Q: How does a binder grip a site where greasy side chains lie among lysines and glutamates, spread over helix, strand and loop? My target is an ABM domain-containing protein from Desulfosarcina, and my binder is a nanobody.

Target: MITILFSVRVVDGKVEAFHEFAEQATPLSRADDGCLGYVFHQQKDDPRNFVLREQWRDKEALAEHIKHLIAVFGPPKPGEQLPASMTALCESFDLKFYNVIGD

Starting nanobody: QVQLAETGGGLVQPGGARTLSCAASESISSLYLMGWYRQAPGKPRELVAEISSDGTASYGDSLKGRFTISRDNAANTVNLQMNNLAPEDTALYYCNALEINPAGYKIYWGQGTQVTVSS

Predicted starting complex, target first:
Amino acid sequence: MITILFSVRVVDGKVEAFHEFAEQATPLSRADDGCLGYVFHQQKDDPRNFVLREQWRDKEALAEHIKHLIAVFGPPKPGEQLPASMTALCESFDLKFYNVIGD
Amino acid sequence: QVQLAETGGGLVQPGGARTLSCAASESISSLYLMGWYRQAPGKPRELVAEISSDGTASYGDSLKGRFTISRDNAANTVNLQMNNLAPEDTALYYCNALEINPAGYKIYWGQGTQVTVSS
């Protein structure tokens, strides 16, 4: 099982656009084979901050999801990991793999 | 940082054949998945073919069994043999690689090579 936390600080004035992106991406991602969880969260006291928690069965499921994101949202810029349309909304972001504690 | 360079594009007549080659700047033996995507003007980028590190290949649904992907770890290349080309195969063809390890994942793209099918 692969667990990813994707943390975002959205560009000032782009919060609504990012919220709409999250609403679009959620059903697409949950429909991908091997998606075990895909949930965006917005920080209560600072609405520019978001966290996506995603969980994938294995490398194959994650690879298929990455290909699906590129097909729908377009490719990353050279050297980047996420679609350029998505990162254009972000002032900063972080994406890391995590181990689950307390299984 | 892996760099990918495509070669083999150009103009080809309908019914013709072409081999595209993707050279990697580092060993491809550690890359989980390598492959080819294509994008025609005004269309989304679509998967053409991909091959895993264990040699398992898969193909996009639109190819009608005309394309073959192969991986040469000694040459650090991934090749796409395209047969019986038609005007609908006209597109910019991109080499792609996906590295997945315990620290995360990385996506590598080439700059693309144009294939144009015309009479």

A: It has to cover the nonpolar surface while leaving polar groups with water or a partner. Every statement about binding here rests on computed structures and outcomes, not on experiments. Numbering is sequential along each chain, with no antibody scheme, and the parent is always the best design so far.

Q: Would changing the binder's isoleucine 100 to leucine make binding weaker or stronger?

A: Weaker, most likely. Ile100, in CDR3, rests against target Lys59, while the mutant has no reliably modelled placement. The two side chains are equal in size, so shape may matter.

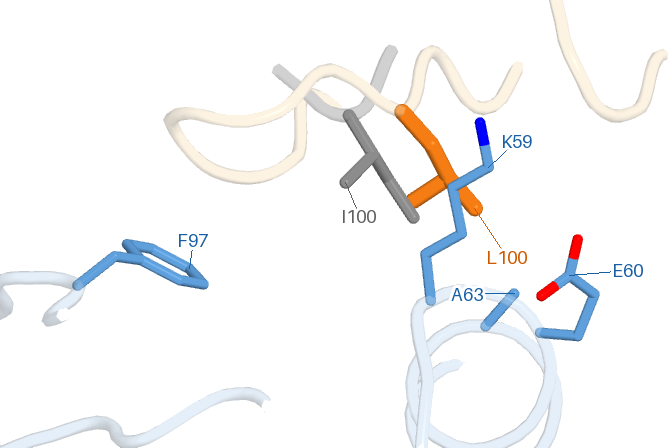
Isoleucine 100 to leucine, with the old side chain gray, the new one orange, and target Lys59, Glu60, Ala63 and Phe97 blue. Only one of the repeated predictions is pictured each time, with dashes for its possible hydrogen bonds; the text goes by what most predictions agree on, which may be fewer bonds.

Q: I'm considering ordering proline 102 to aspartate. Does it bind better or worse?

A: Better; predicted binding improves, and this becomes the parent. Either CDR3 residue only grazes target Phe97, but binder Ile100 now meets that ring. Replacing proline may let the loop settle differently.

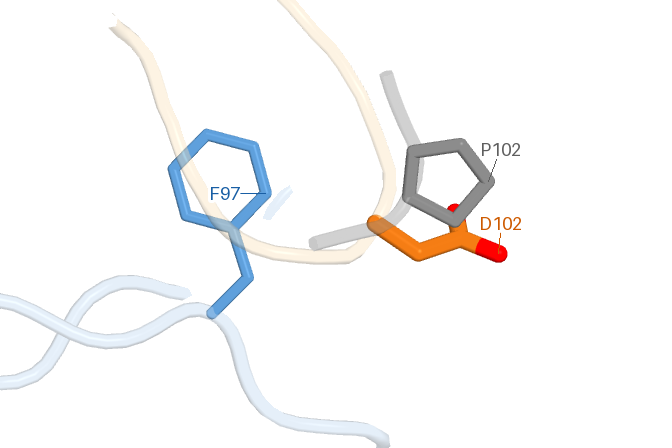
Proline 102 to aspartate, beside target Phe97.

Q: Describe how aspartate 102 to glycine compares with that parent.

A: It is predicted to bind more weakly, so aspartate stays. Glycine also skims target Phe97, and binder Tyr32 and Leu33 even gain contacts, so these don't explain the drop. Glycine might leave the loop too flexible.

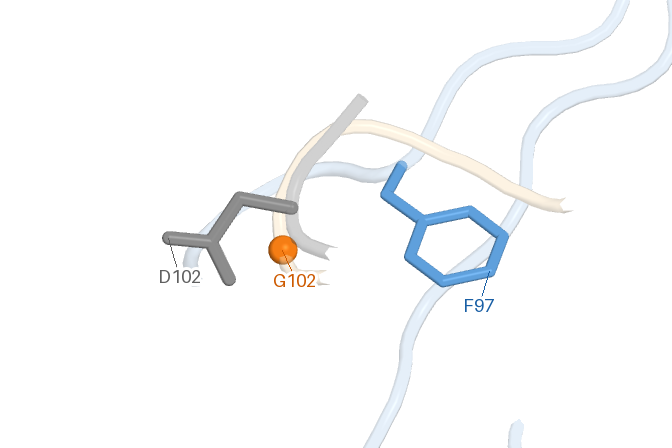
Aspartate 102 to glycine, beside target Phe97.

Q: Would lysine 106 to leucine be weaker or stronger?

A: Probably weaker. This CDR3 lysine lies against target Gln81, which leucine hardly reaches. Binder Tyr105 gains a hydrogen bond to that glutamine's backbone, but framework Trp109 leaves target Pro76. The lost packing may outweigh the bond.

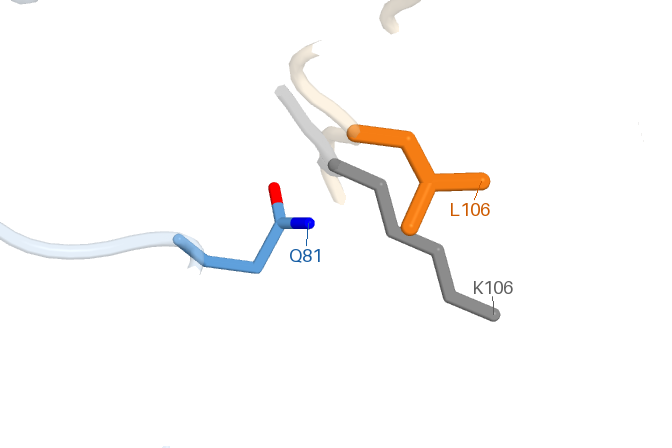
Lysine 106 to leucine, beside target Gln81.

Q: Is isoleucine 107 to valine a better or worse mutant to order?

A: Neither; predicted binding is about the same, and isoleucine stays. The shorter CDR3 side chain keeps target Pro76 and gives up target Ile66, suggesting that contact is dispensable in this parent.

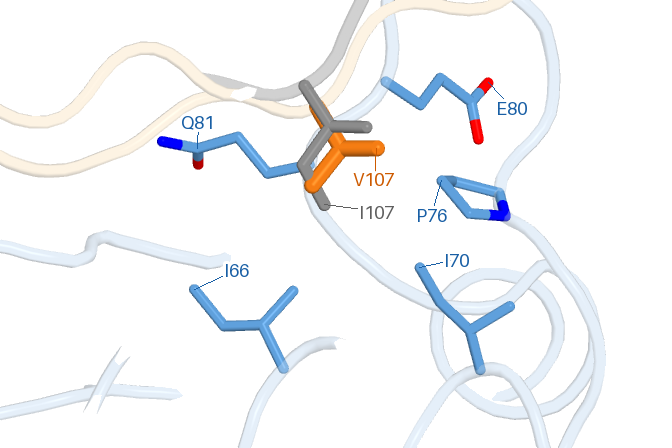
Isoleucine 107 to valine, among target Ile66, Ile70, Pro76 and Gln81.

Q: How does a mutant combining glutamate 50 to glutamine, isoleucine 100 to glutamine and aspartate 102 to phenylalanine compare?

A: It is predicted to bind far more weakly, with no dependable bound structure. In the parent, CDR2 Glu50 forms a salt bridge with target Lys67, and Ile100 touches target Lys59, Leu62 and Phe97. Losing both charge pairing and nonpolar packing could hurt, but no single edit can be blamed.

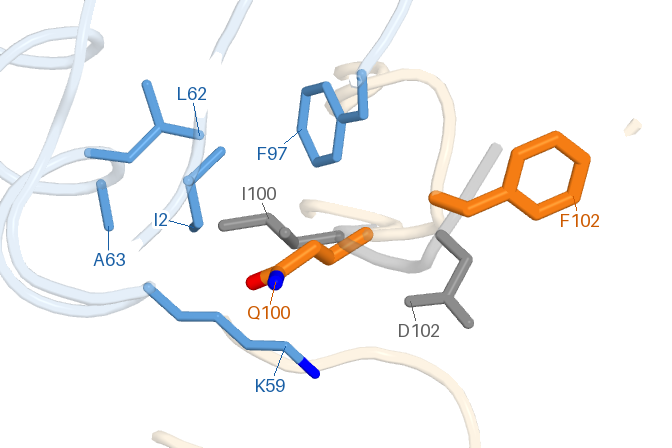
Isoleucine 100 to glutamine and aspartate 102 to phenylalanine, overlaid on the parent's pose near target Lys59, Leu62 and Phe97.

Q: Would asparagine 101 to serine weaken binding or strengthen it?

A: Strengthen it, most likely, so serine is carried forward. This CDR3 asparagine brushes target Phe97; serine also brushes target Ile2 and Lys59. Binder Tyr32 gains contact with target Glu60 and a hydrogen bond to Glu64, and framework Tyr37 reaches target Ile70, though some CDR3 packing goes. The benefit may be indirect.

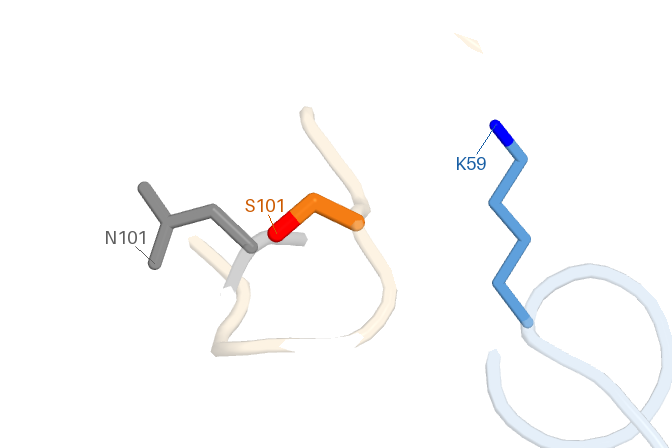
Asparagine 101 to serine, near target Lys59.

Q: Suppose I order glutamate 50 to aspartate, serine 52 to leucine and glutamate 99 to leucine together. Better or worse?

A: Better, by prediction, and all three enter the parent. Asp50 keeps the salt bridge to target Lys67 with a shorter reach. Positions 52 in CDR2 and 99 in CDR3 make no lasting target contact before or after. Binder Tyr32 moves its hydrogen bond to target Glu60's backbone, and Ile100 regains target Phe97. The credit belongs to the set.

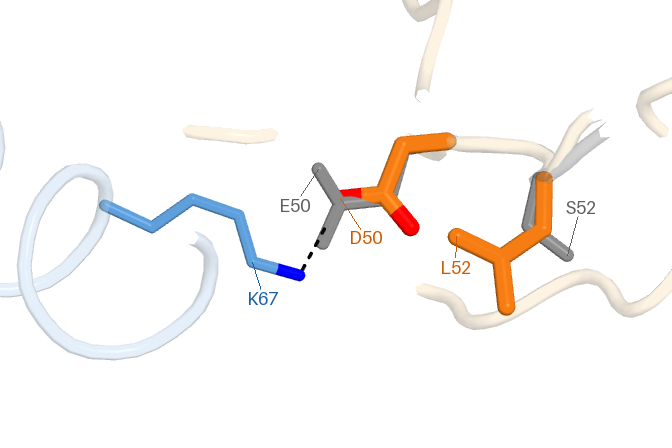
Glutamate 50 to aspartate and serine 52 to leucine near target Lys67, with the old binder overlaid on the new pose.

Q: Describe the mutant with leucine 33 to glutamate, leucine 98 to phenylalanine and tyrosine 105 to aspartate.

A: It is expected to bind far more weakly, and its placement is uncertain. The parent's CDR1 Leu33 touches target Lys67. In CDR3, Leu98 covers target Ala63 and Ile66, and Tyr105 covers target Ile66, Gln81, Leu95 and Phe97. Added bulk and charge plausibly disrupt this largely nonpolar fit, though the edits can't be separated.

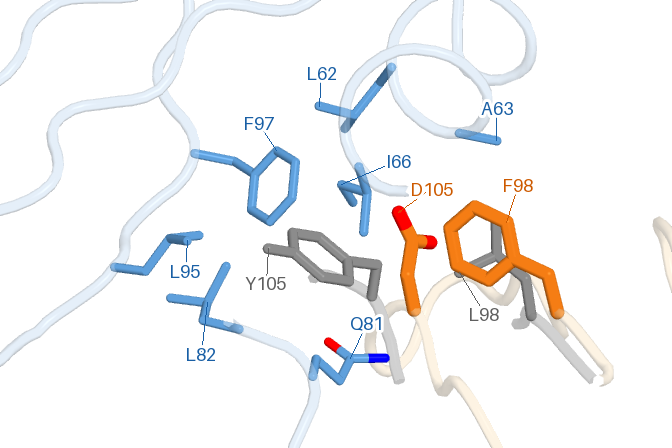
Tyrosine 105 to aspartate and leucine 98 to phenylalanine, near target Ala63, Ile66, Leu95 and Phe97.

Q: Would glycine 104 to threonine be weaker than the parent, or stronger?

A: Stronger, most likely, and it is kept. Glycine merely grazes target Phe97, whereas threonine hydrogen-bonds to target Gln81 and the backbone of Leu95. Its CDR3 neighbour Ala103 gains a backbone-to-backbone hydrogen bond with target Phe97. The new hydroxyl seems to help fasten the loop along the target's strand.

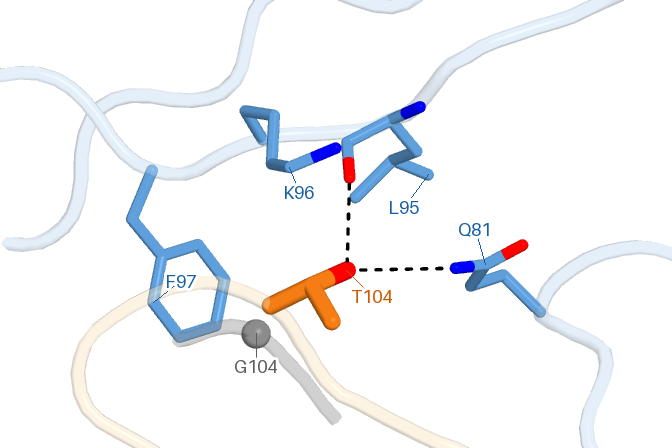
Glycine 104 to threonine, beside target Gln81, Leu95, Lys96 and Phe97.

Q: If I order leucine 33 to glutamine, is binding better or worse?

A: Neither; it is modelled as about the same, so leucine remains. In this parent Leu33 has no persistent target contact, and glutamine only skims target Ala63 and Lys67, so little changes hands.

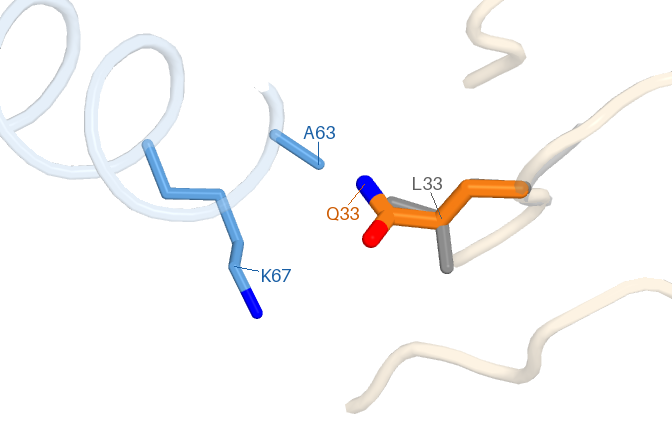
Leucine 33 to glutamine, near target Ala63 and Lys67.

Q: How does leucine 33 to isoleucine compare?

A: It is predicted to bind far more weakly. Isoleucine scarcely reaches target Ala63, yet contacts shift elsewhere: despite some gains, binder Tyr105, Lys106 and Ile107 lose target Leu62, Gly79 and Ile66, respectively. Unlike leucine and glutamine, isoleucine branches right beside the backbone, which might disturb how the loops sit.

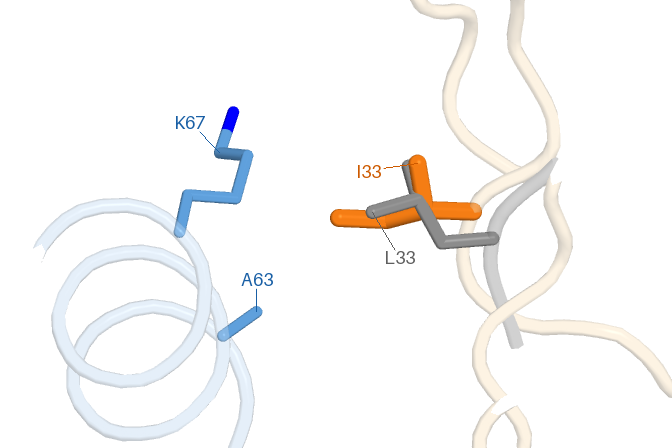
Leucine 33 to isoleucine, near target Ala63 and Lys67.

Q: Would tyrosine 105 to asparagine be weaker or stronger?

A: Far weaker, most likely. Tyr105 nestles among target Leu62, Ile66, Leu95 and Phe97 and hydrogen-bonds with target Gln81. The mutant yields no trustworthy pose; asparagine is presumably too small and polar to fill that space.

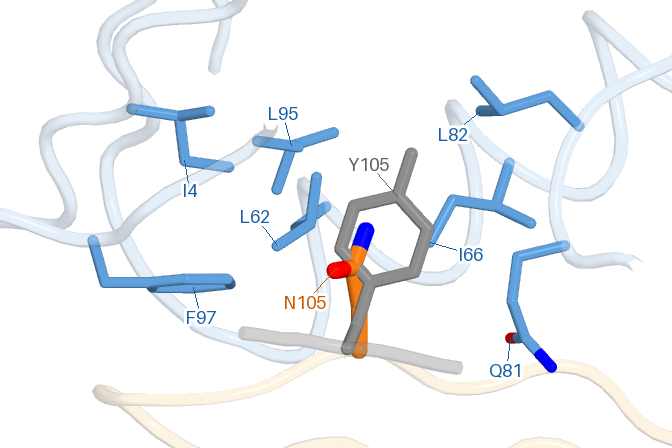
Tyrosine 105 to asparagine, among target Leu62, Ile66, Gln81, Leu95 and Phe97.

Q: What about ordering tyrosine 105 to arginine: better or worse than the parent?

A: Much worse; predicted binding drops sharply. Arginine still reaches target Ile66, Leu95 and Phe97 and bonds to Gln81's backbone, but binder Ala103 and Thr104 lose their hydrogen bonds to the target. A flexible, charged chain appears a poor substitute for the ring in these greasy surroundings.

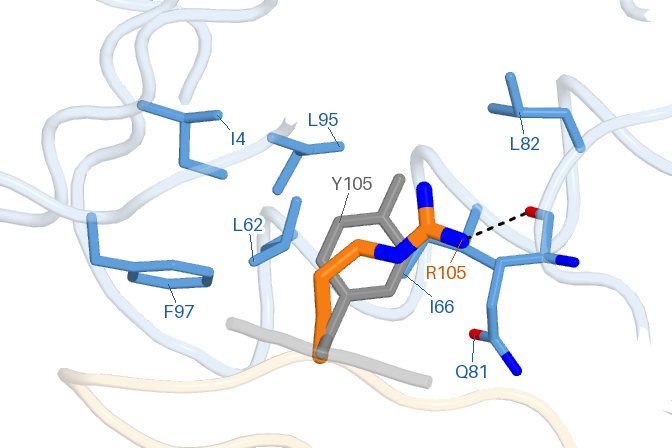
Tyrosine 105 to arginine, among target Leu62, Ile66, Gln81, Leu95 and Phe97.

Q: Describe how threonine 104 to valine binds.

A: Far more weakly than the parent, by prediction. Valine has nearly threonine's shape, with a methyl replacing the hydroxyl. It loses the hydrogen bonds to target Gln81 and Leu95 and just brushes Phe97, which points to the hydroxyl as the useful part.

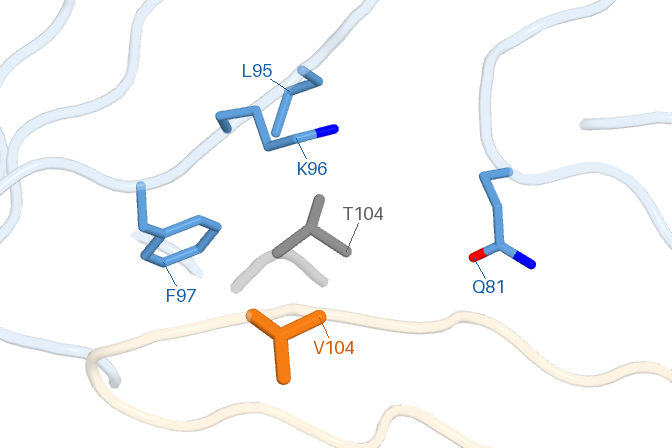
Threonine 104 to valine, beside target Gln81, Leu95 and Phe97.

Q: And would threonine 104 to tyrosine be weaker or stronger?

A: Most likely far weaker. The same hydrogen bonds disappear, leaving a glancing touch on target Phe97. Tyrosine's hydroxyl probably sits too far from the backbone to stand in for threonine's.

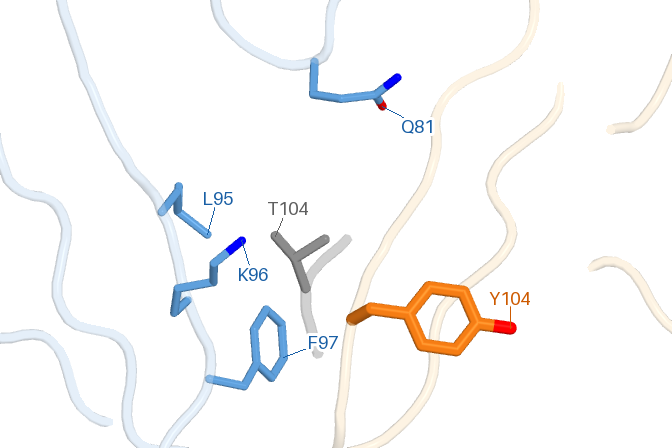
Threonine 104 to tyrosine, beside target Gln81, Leu95 and Phe97.

Q: Which design comes out best overall?

A: The one carrying Asp50, Leu52, Leu99, Ser101, Asp102 and Thr104. It is predicted to bind far better than the start, with a confidently modelled interface.

Final nanobody: QVQLAETGGGLVQPGGARTLSCAASESISSLYLMGWYRQAPGKPRELVADILSDGTASYGDSLKGRFTISRDNAANTVNLQMNNLAPEDTALYYCNALLISDATYKIYWGQGTQVTVSS

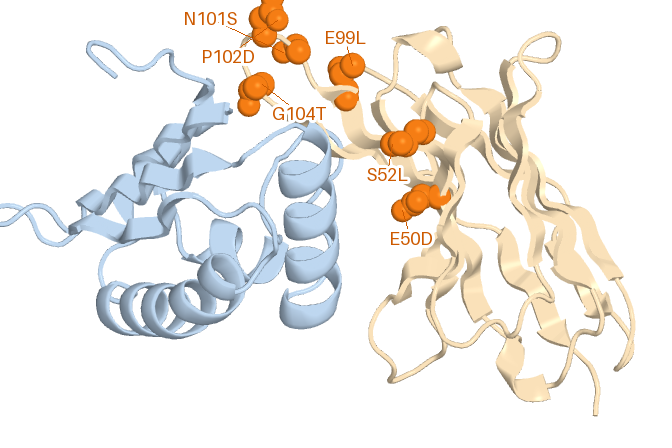
The final complex, with the target pale blue, the binder pale orange and side chains that differ from the start as orange spheres.

Q: So what does this target want from a binder?

A: The predictions favor a CDR3 that combines nonpolar packing with well-placed hydrogen bonds. That means aromatic Tyr105 against target Leu62, Ile66, Leu95 and Phe97, supported by the binder's aliphatic Leu98, Ile100 and Ile107, with valine tolerated at 107. A short hydroxyl-bearing side chain at 104, threonine here, joins Ala103's backbone in holding the target's strand.

Around that core, an acid at binder position 50 pairs with target Lys67, binder Tyr32 and Tyr37 lie along the helical surface, and binder Trp109 meets the proline-rich loop. Ser101 and Asp102 are favored in CDR3 despite little direct contact.

The predictions argue against giving the binder asparagine or arginine at 105, valine or tyrosine at 104, glycine at 102 or leucine at 106. They also disfavor leucine at 100 and isoleucine at 33, where even a swap between isomers is costly.